# An antibody Fv against the ClpS core domain of Chamaesiphon

The surface covered by this antibody Fv lay on the ClpS core domain-containing adaptor protein of Chamaesiphon. It comprised a loop bearing two aspartates and a phenylalanine, the start of the following helix, and the ends of two neighbouring helices.

Target sequence: MSVETIEQRSTSRKLAPNYRVLLHNDDFNSMEHVVQVLMTNIPHMSETKAISVMMEAHQNEMALVIVCNQEHAEHYCDVLKSHGLTSTIEPAE

Starting binder: VH: QVQLVQSGAEVKKPGSSVKVSCKASGGTLTSKGFSWVRQAPGQGLEWMGWIRLSDDFTNYAQKFQGRVIITADESSNTAYMELNSLKSEDTAVYYCAKRRKRRRRRRIRDNILPLEIWGQGTMVTVSS VL: DIVLTQTPLSLPVSLGDQASISCRSSQSLLTMMGSNALHWYLQKPGQSPKLLIYKASNRASGVPDRFSGSGSGTDFTLKISRVEAEDLGVYFCSQNFNGRTYTFGAGTKLELK

Structure prediction before any mutation:
């Protein structure tokens, strides 16, 4: 097995792409609903952090919710949308 | 001024379905969401559900989950409420209603807006 | 679901009386912006509901100043300083604390003695 082959496998595993889950501003959900959905459905989401994410999305049109692997990011995005929020994912670099 | 005009009265048999329409006309200062509210004779107001036109997201009150379907056609500015498996208890006036959109969007908003614009109501009578 | 309890269910009055209608919520309607997600409607016989008061205390356009709303959190009051014949009908409180879904109180019928 060549050095390049071993390095490529190792690099691929270490660089497996993470995804950003984004929350976008909307005109329908209350701030309280957004905070409650984030706290209930996103791991390690404290009330203080949820308020910060909600306020950033409200003021700047979008906010970072979490960075995770693609499967989890798709799941969190789908869950946020199922509660009426506007969410997208994108590769993290 | 925005107006909501609903389809005419209907008489239905138990077990059938009804589909009520609500067309928005005039003015552009409304939200892109429609709510449906019903009122049985001599009774209070009962919120049934809501649709957001941008993505067709719906919420239904638990009482109606599985029996109500709310749809909309943005090109015609029309919302529809279909209620299936009708019972005599579904005899009511059915209203569509909308929130009025605020004119300025530069301030932080809480999105707590009342249902301000109401249709004239559609009487649906369910009898054998 | 957030339950709204109105009292009284029937309120007989004479014209010129002051009237007071209560709405109690099963949970606080006070938002982090400091407003309350509580609204009041009047429905006259044969008509659609008409918005009177929004966010607990703000009169809607064209509503006479004899109507006032007060309260915060779980307890809210609609007052009519001097009842006129055009004020007769059924009053409903309503809430939308999550911004997009609503519940209503059972209604209070304001009627002549």
């Amino acid at each position: 097995m060549s050095v390049e082959t071993i390095e490529q496998r190792s690099t691929s595993r270490k660089l497996a792409p993470n995804y950003r889950v984004l929350l976008h501003n909307d005109d329908f959900n209350s701030m309280e609903h957004v905070v409650q959905v984030l706290m209930t459905n996103i791991p390690h989401m404290s009330e203080t952090k949820a308020i910060s994410v909600m306020m950033e999305a409200h003021q700047n049109e979008m906010a970072l919710v979490i960075v995770c692997n693609q499967e989890h990011a798709e799941h969190y995005c789908d869950v946020l949308k199922s509660h009426g929020l506007t969410s997208t994912i994108e590769p993290a670099e | 001024q925005v107006q909501l005009v609903q389809s005419g009265a209907e008489v239905k048999k138990p077990g059938s379905s009804v589909k009520v329409s609500c067309k928005a006309s005039g003015g552009t200062l409304t939200s892109k969401g429609f709510s449906w509210v019903r009122q049985a004779p001599g009774q209070g107001l009962e919120w049934m559900g809501w649709i957001r036109l941008s993505d067709d997201f719906t919420n239904y009150a638990q009482k109606f989950q599985g029996r109500v379907i709310i749809t909309a056609d943005e090109s015609s500015n029309t919302a529809y409420m279909e209620l299936n498996s009708l019972k005599s208890e579904d005899t009511a006036v059915y209203y569509c209603a909308k929130r009025r959109k605020r004119r300025r969007r530069r301030r932080i908003r809480d999105n707590i807006l009342p249902l301000e614009i109401w249709g004239q109501g559609t009487m649906v009578t369910v009898s054998s | 679901d957030i339950v709204l309890t109105q009292t009284p269910l029937s309120l007989p009055v004479s014209l010129g009386d002051q009237a007071s209608i209560s709405c109690r919520s099963s949970q606080s309607l006070l938002t982090m912006m400091g407003s309350n997600a509580l609204h009041w409607y009047l429905q006259k016989p044969g008509q659609s509901p008409k918005l009177l008061i929004y966010k607990a205390s703000n009169r809607a356009s064209g509503v006479p100043d004899r109507f006032s709303g007060s309260g915060s959190g779980t307890d809210f009051t609609l007052k009519i300083s001097r009842v006129e014949a055009e004020d007769l009908g059924v009053y409903f409180c309503s809430q939308n604390f999550n911004g997009r879904t609503y519940t209503f109180g059972a209604g209070t019928k304001l009627e002549l003695k």

All structures, and all verdicts on whether an edit strengthened, weakened or preserved binding, were computed rather than measured. Binder residues carry the prefix VH or VL, and unprefixed residues belong to the target. Numbering is sequential along each chain.

In the starting model, the third hypervariable loop of VH (CDR-H3) lay against D27 and H58, CDR-H2 covered F28, S82 and G84, and VL met the stretch from N29 to H33.

## 1. VH F57Y/D110Y

With VH F57Y/D110Y in place, the binder was predicted to outbind the starting sequence. VH D110 had only grazed S30 and M31. The tyrosine settled among N25, D26, N29, M31, V34, M54 and H58 and hydrogen-bonded to the backbone of H24, while its main chain bonded to D26 and H58. VH Y57 added a hydrogen bond to the S82 backbone, although VH R109 lost its salt bridge to D27.

An aromatic ring with a polar tip probably suited the partly hydrophobic site better than a carboxylate near D26, but neither edit was tested alone. This design became the parent sequence, the basis for further edits.

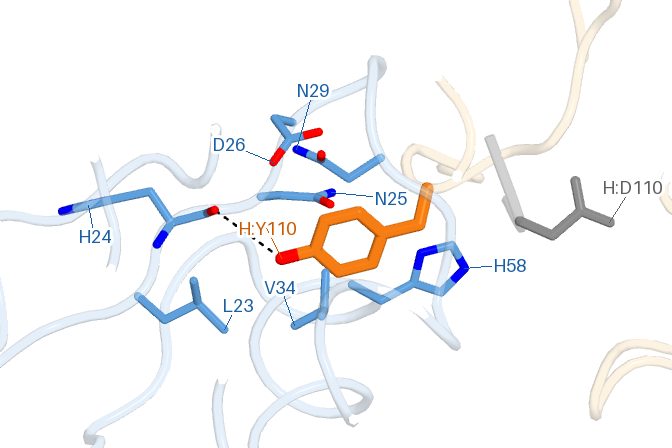
VH D110Y among target residues including H24, D26, V34 and H58 (blue), with the old side chain (gray) laid onto the pose of the new one (orange). These views use one predicted model apiece and draw its polar contacts as dashes; the description keeps to bonds found in a majority of the models.

## 2. VH R52P/R99F

Carrying VH R52P/R99F, the binder was expected to bind worse than the parent sequence. The arginines had hydrogen-bonded to the target backbone, VH R52 at G84 and VH R99 at D27 and F28. Proline made no lasting contact, and phenylalanine kept only the packing on F28. Neither side chain can donate a hydrogen bond, a likely reason for the decline.

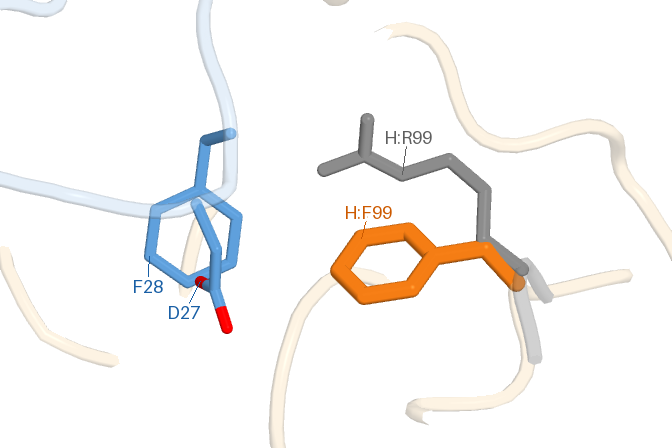
VH R99F beside target D27 and F28.

## 3. VH I108L/VL T31K

Predicted affinity after VH I108L/VL T31K stood far below that of the parent sequence. Locally, both edits gained contacts: the leucine reached N25, D26 and D27, where isoleucine had merely brushed H58, and the lysine in CDR-L1 formed a salt bridge with E32. Elsewhere, VL N98 lost a backbone bond to S30 and its packing on H33, and VH Y57 lost its bond to S82. These changes did not readily explain so large a fall.

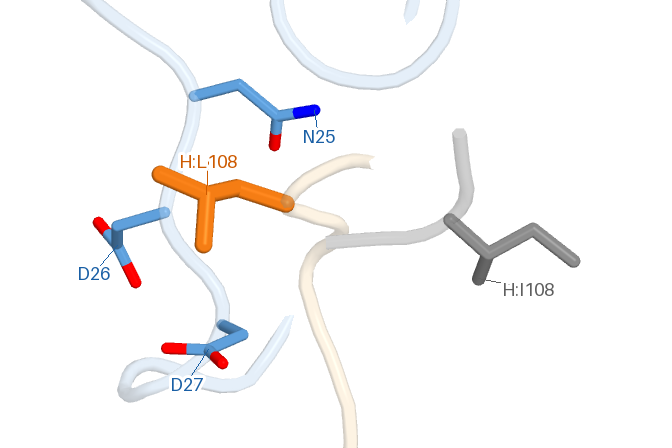
VH I108L near target N25, D26 and D27, with the old binder laid onto the new pose.

## 4. VH R99N/VL F97D

The edits VH R99N/VL F97D sharply lowered computed affinity. The shorter asparagine held neither D27 nor F28. In CDR-L3, VL F97 had rested against E32 and bonded to S30 through its backbone, whereas aspartate scarcely reached S30. Placing an acid near E32 may have added repulsion.

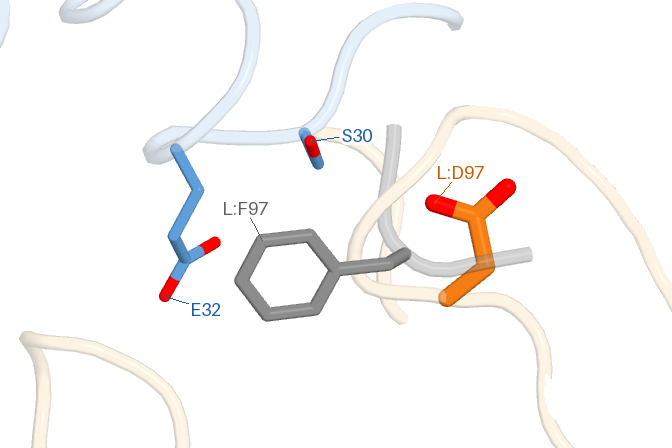
VL F97D beside target S30 and E32.

## 5. VH K101Y/Y110H

The VH K101Y/Y110H variant, built from the parent sequence, was modelled as much the weaker binder. It yielded no reliable pose, so its contacts could not be read. The edits removed a lysine that had paired with D27 and the extensively packed tyrosine, and either loss could have mattered.

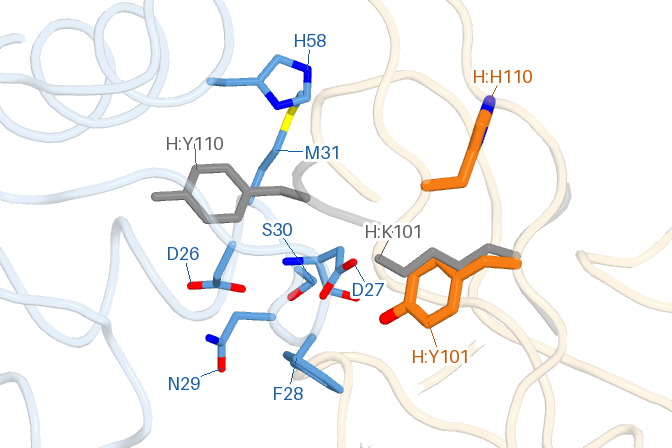
VH K101Y/Y110H laid onto the parent pose, near target residues including D26, D27, M31 and H58.

## 6. VH L29D/L113R

Binding was computed for VH L29D/L113R, and the pair helped. VH L113 had made no stable contact, but arginine formed a salt bridge with D27, which also gained hydrogen bonds from VH N111 and the backbone of VH R109. VH position 29, in CDR-H1, had no persistent target contact before or after. The richer network around D27 was thus the more visible explanation, though unproven. Both edits entered the parent sequence.

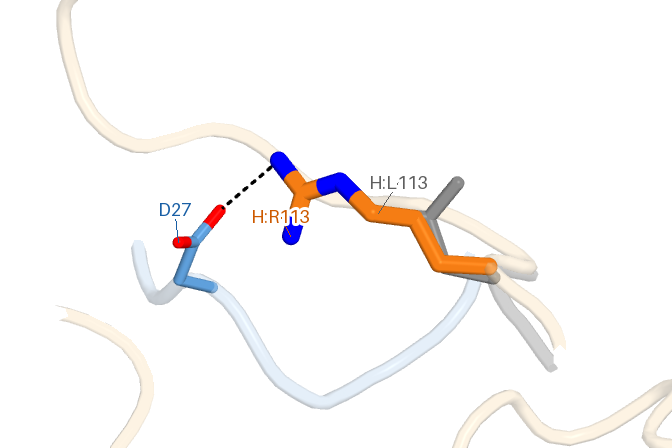
VH L113R beside target D27.

## 7. VH I108L/VL G99P

With VH I108L/VL G99P in place, the binder was predicted to fall far short of the parent sequence. No dependable pose emerged. In the parent model, VH I108 now lay along N25 to D27, and VL G99 skimmed F28 to S30. Proline may have strained CDR-L3, but VH I108L had also featured in design 3 and remained a suspect.

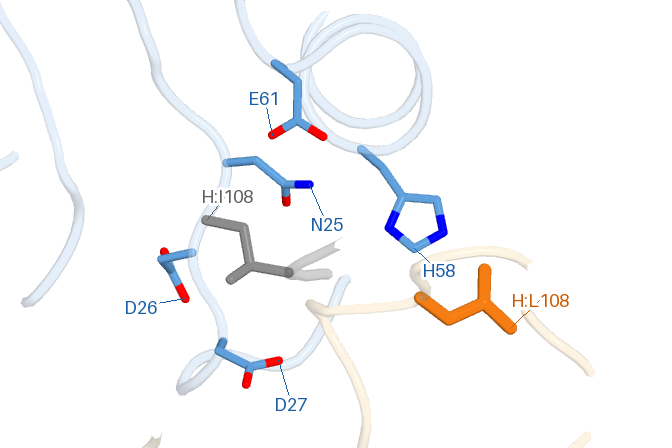
VH I108L laid onto the parent pose, with target N25, D26, D27, H58 and E61.

## 8. VH R52S/R109I

The binder bearing VH R52S/R109I was expected to hold the target less well than the parent sequence. Serine gave up the bond to G84 and most of the contact with F28. Isoleucine still leaned on H58, but the backbone bond to D27 disappeared, as did the links from VH N111 and VH R113 to that aspartate's side chain. Losses at either site could have contributed.

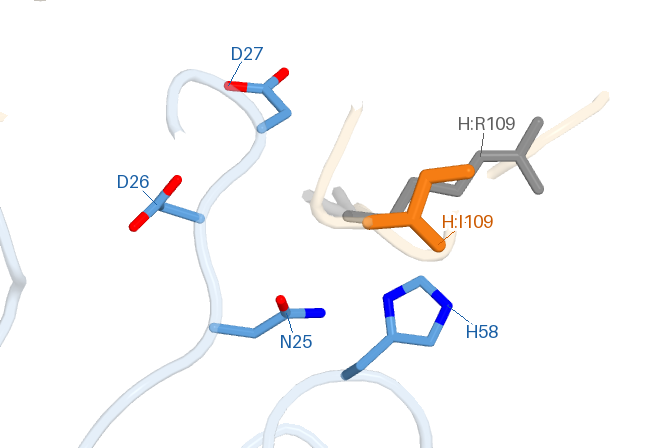
VH R109I with target N25, D26, D27 and H58.

## 9. VH R99W/Y110T

Modelled affinity after VH R99W/Y110T lay far below that of the parent sequence. Tryptophan touched F28 without reproducing the arginine's hydrogen bonds. Threonine, presumably too small to fill the tyrosine's site, kept none of its contacts, and nearby VH I108 let go of N25 and D26.

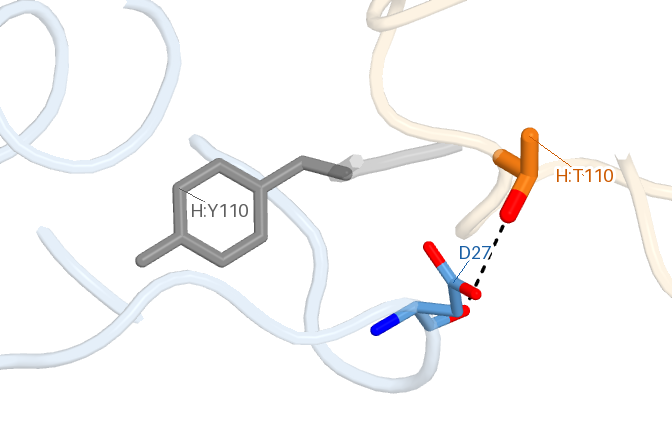
VH Y110T with target D27, the old binder laid onto the new pose.

## 10. VH R113Y/VL T31G

The edits VH R113Y/VL T31G left predicted affinity about unchanged. Tyrosine forfeited the salt bridge to D27, and glycine hardly met E32. New contacts may have compensated: VH R109 bonded to H58, VH I112 reached S30, and VL M32 reached V35. The VH R113 bridge therefore seemed dispensable in this setting. The parent sequence was retained.

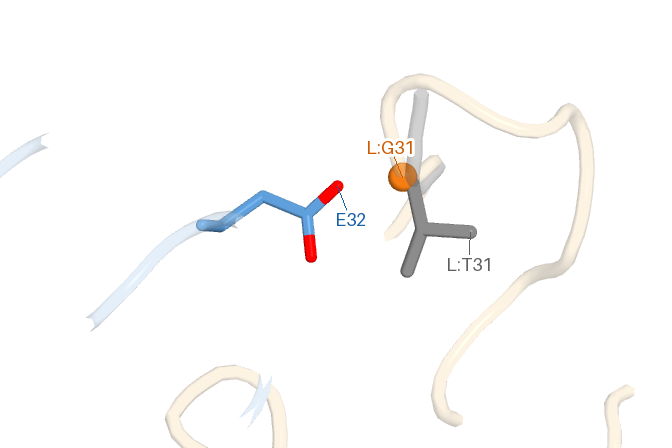
VL T31G beside target E32.

## 11. VH R99M/R107S

The VH R99M/R107S variant was, by computation, a far weaker binder than the parent sequence. Methionine, long like arginine but lacking its charge and donors, made only glancing contact with D27 and F28. Serine abolished a salt bridge from VH R107 to E61. Removing two cations probably suited this acidic surface poorly.

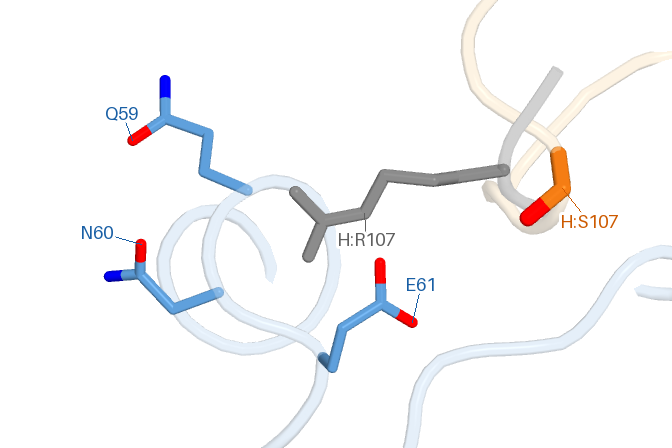
VH R107S near target Q59, N60 and E61.

## 12. VH R99Y/R113G

When VH R99Y/R113G was evaluated, it hurt predicted binding. Tyrosine preserved a hydrogen bond to the D27 backbone but lost F28, and glycine could not replace the salt bridge to D27. A single hydroxyl appeared to be only a partial substitute for the multiple donors of VH R99.

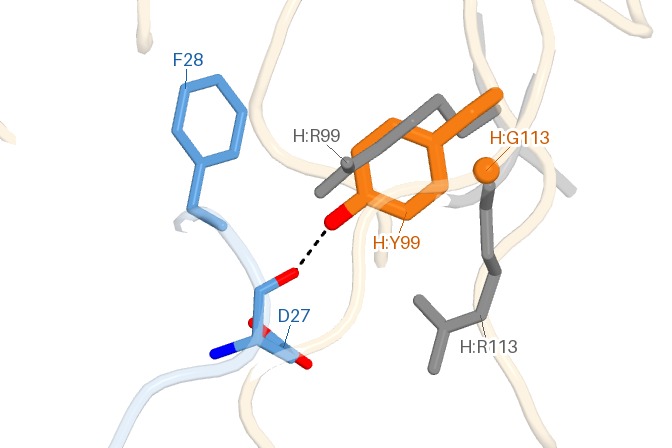
VH R99Y/R113G beside target D27 and F28.

## 13. VH W50L/VL R100I

With VH W50L/VL R100I in place, the binder was predicted to outbind the parent sequence. VH W50 had pressed against F28, a contact that leucine did not sustain. Meanwhile, the VL edit exchanged hydrogen bonds to N29 and H33 for packing on F28 and N29.

The smaller VH residue may have made room for isoleucine beside the F28 ring. VH Y57 also lost hydrogen bonds, however, so the contacts explained the gain only in part. Both edits were carried forward.

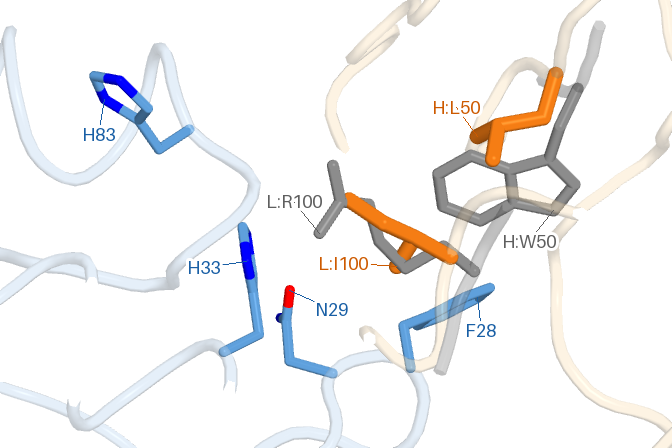
VH W50L/VL R100I with target F28, N29, H33 and H83.

## 14. VH G33I/N111I

Given VH G33I/N111I, the binder was expected to bind worse than the parent sequence. VH I33, in CDR-H1, gained packing on F28. VH I111, however, lost the asparagine's hydrogen bonds to D27 and N29, and the links from VH R109 and VH R113 to D27 lapsed too. Extra hydrophobic contact apparently did not repay the disruption of this polar network.

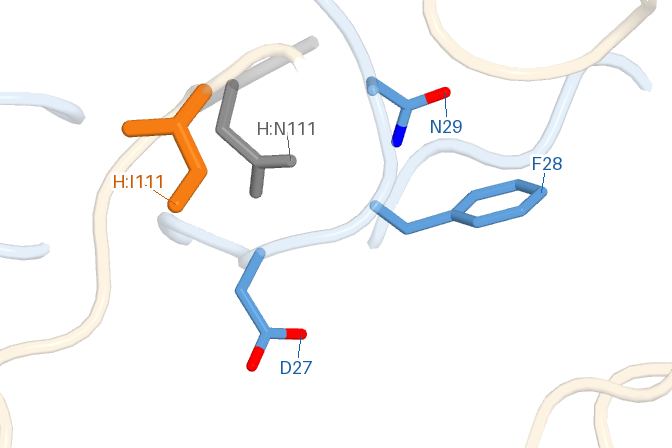
VH N111I beside target D27, F28 and N29.

## 15. VH Y57H/VL M32W

Computed affinity after VH Y57H/VL M32W stood far below that of the parent sequence. Histidine retained G84 but lost H83. Tryptophan kept the methionine's contacts with M31, E32 and M54 and added V35 and I51, yet VH K101 and VH R109 lost their bonds to D27. The bulky ring may have shifted the Fv, although the two edits could not be separated.

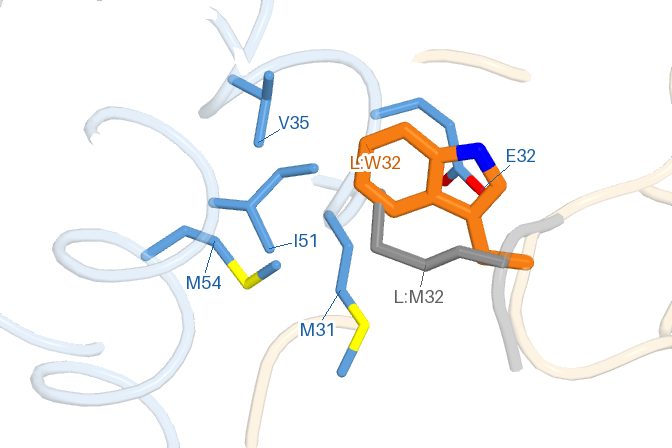
VL M32W among target M31, E32, V35, I51 and M54.

## The resulting binder

Design 13 was the best overall, with a confidently modelled interface and far better predicted binding than the start. It combined VH L29D/W50L/F57Y/D110Y/L113R with VL R100I.

Final sequence: VH: QVQLVQSGAEVKKPGSSVKVSCKASGGTDTSKGFSWVRQAPGQGLEWMGLIRLSDDYTNYAQKFQGRVIITADESSNTAYMELNSLKSEDTAVYYCAKRRKRRRRRRIRYNIRPLEIWGQGTMVTVSS VL: DIVLTQTPLSLPVSLGDQASISCRSSQSLLTMMGSNALHWYLQKPGQSPKLLIYKASNRASGVPDRFSGSGSGTDFTLKISRVEAEDLGVYFCSQNFNGITYTFGAGTKLELK

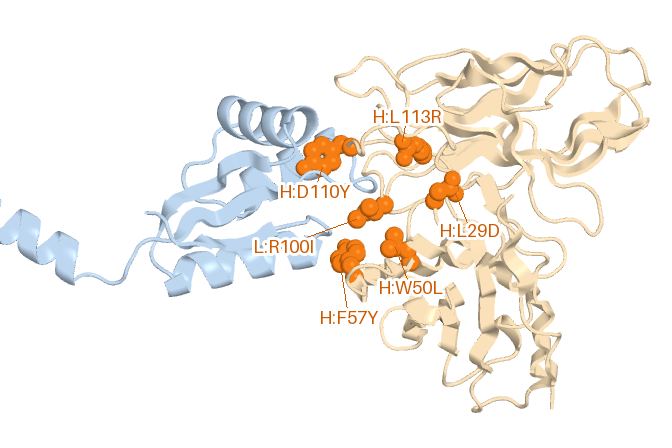
The final complex, with the target pale blue, the binder pale orange and the side chains that differ from the start as orange spheres.

## What the target asked of a binder

Because edits came in pairs, preferences at single positions remained inferences. The predictions favored tyrosine at VH 110, lodged between the H24 to N29 stretch and M31, V34, M54 and H58. Around D27 they favored cations and hydrogen-bond donors: VH R99 bonding to the target backbone, supported by VH K101, VH R109, VH N111 and the more replaceable VH R113. At the edges they favored VH R52 and VH Y57 against G84, VL M32 and VL F97 against E32, and an aliphatic VL I100 on F28 paired with leucine at VH 50.

The predictions disfavored every design that replaced VH R52 or VH R99, shrank VH Y110, or put leucine at VH 108. They also argued against accepting a new salt bridge or a larger hydrophobic contact at the cost of existing bonds to the D27 to S30 loop.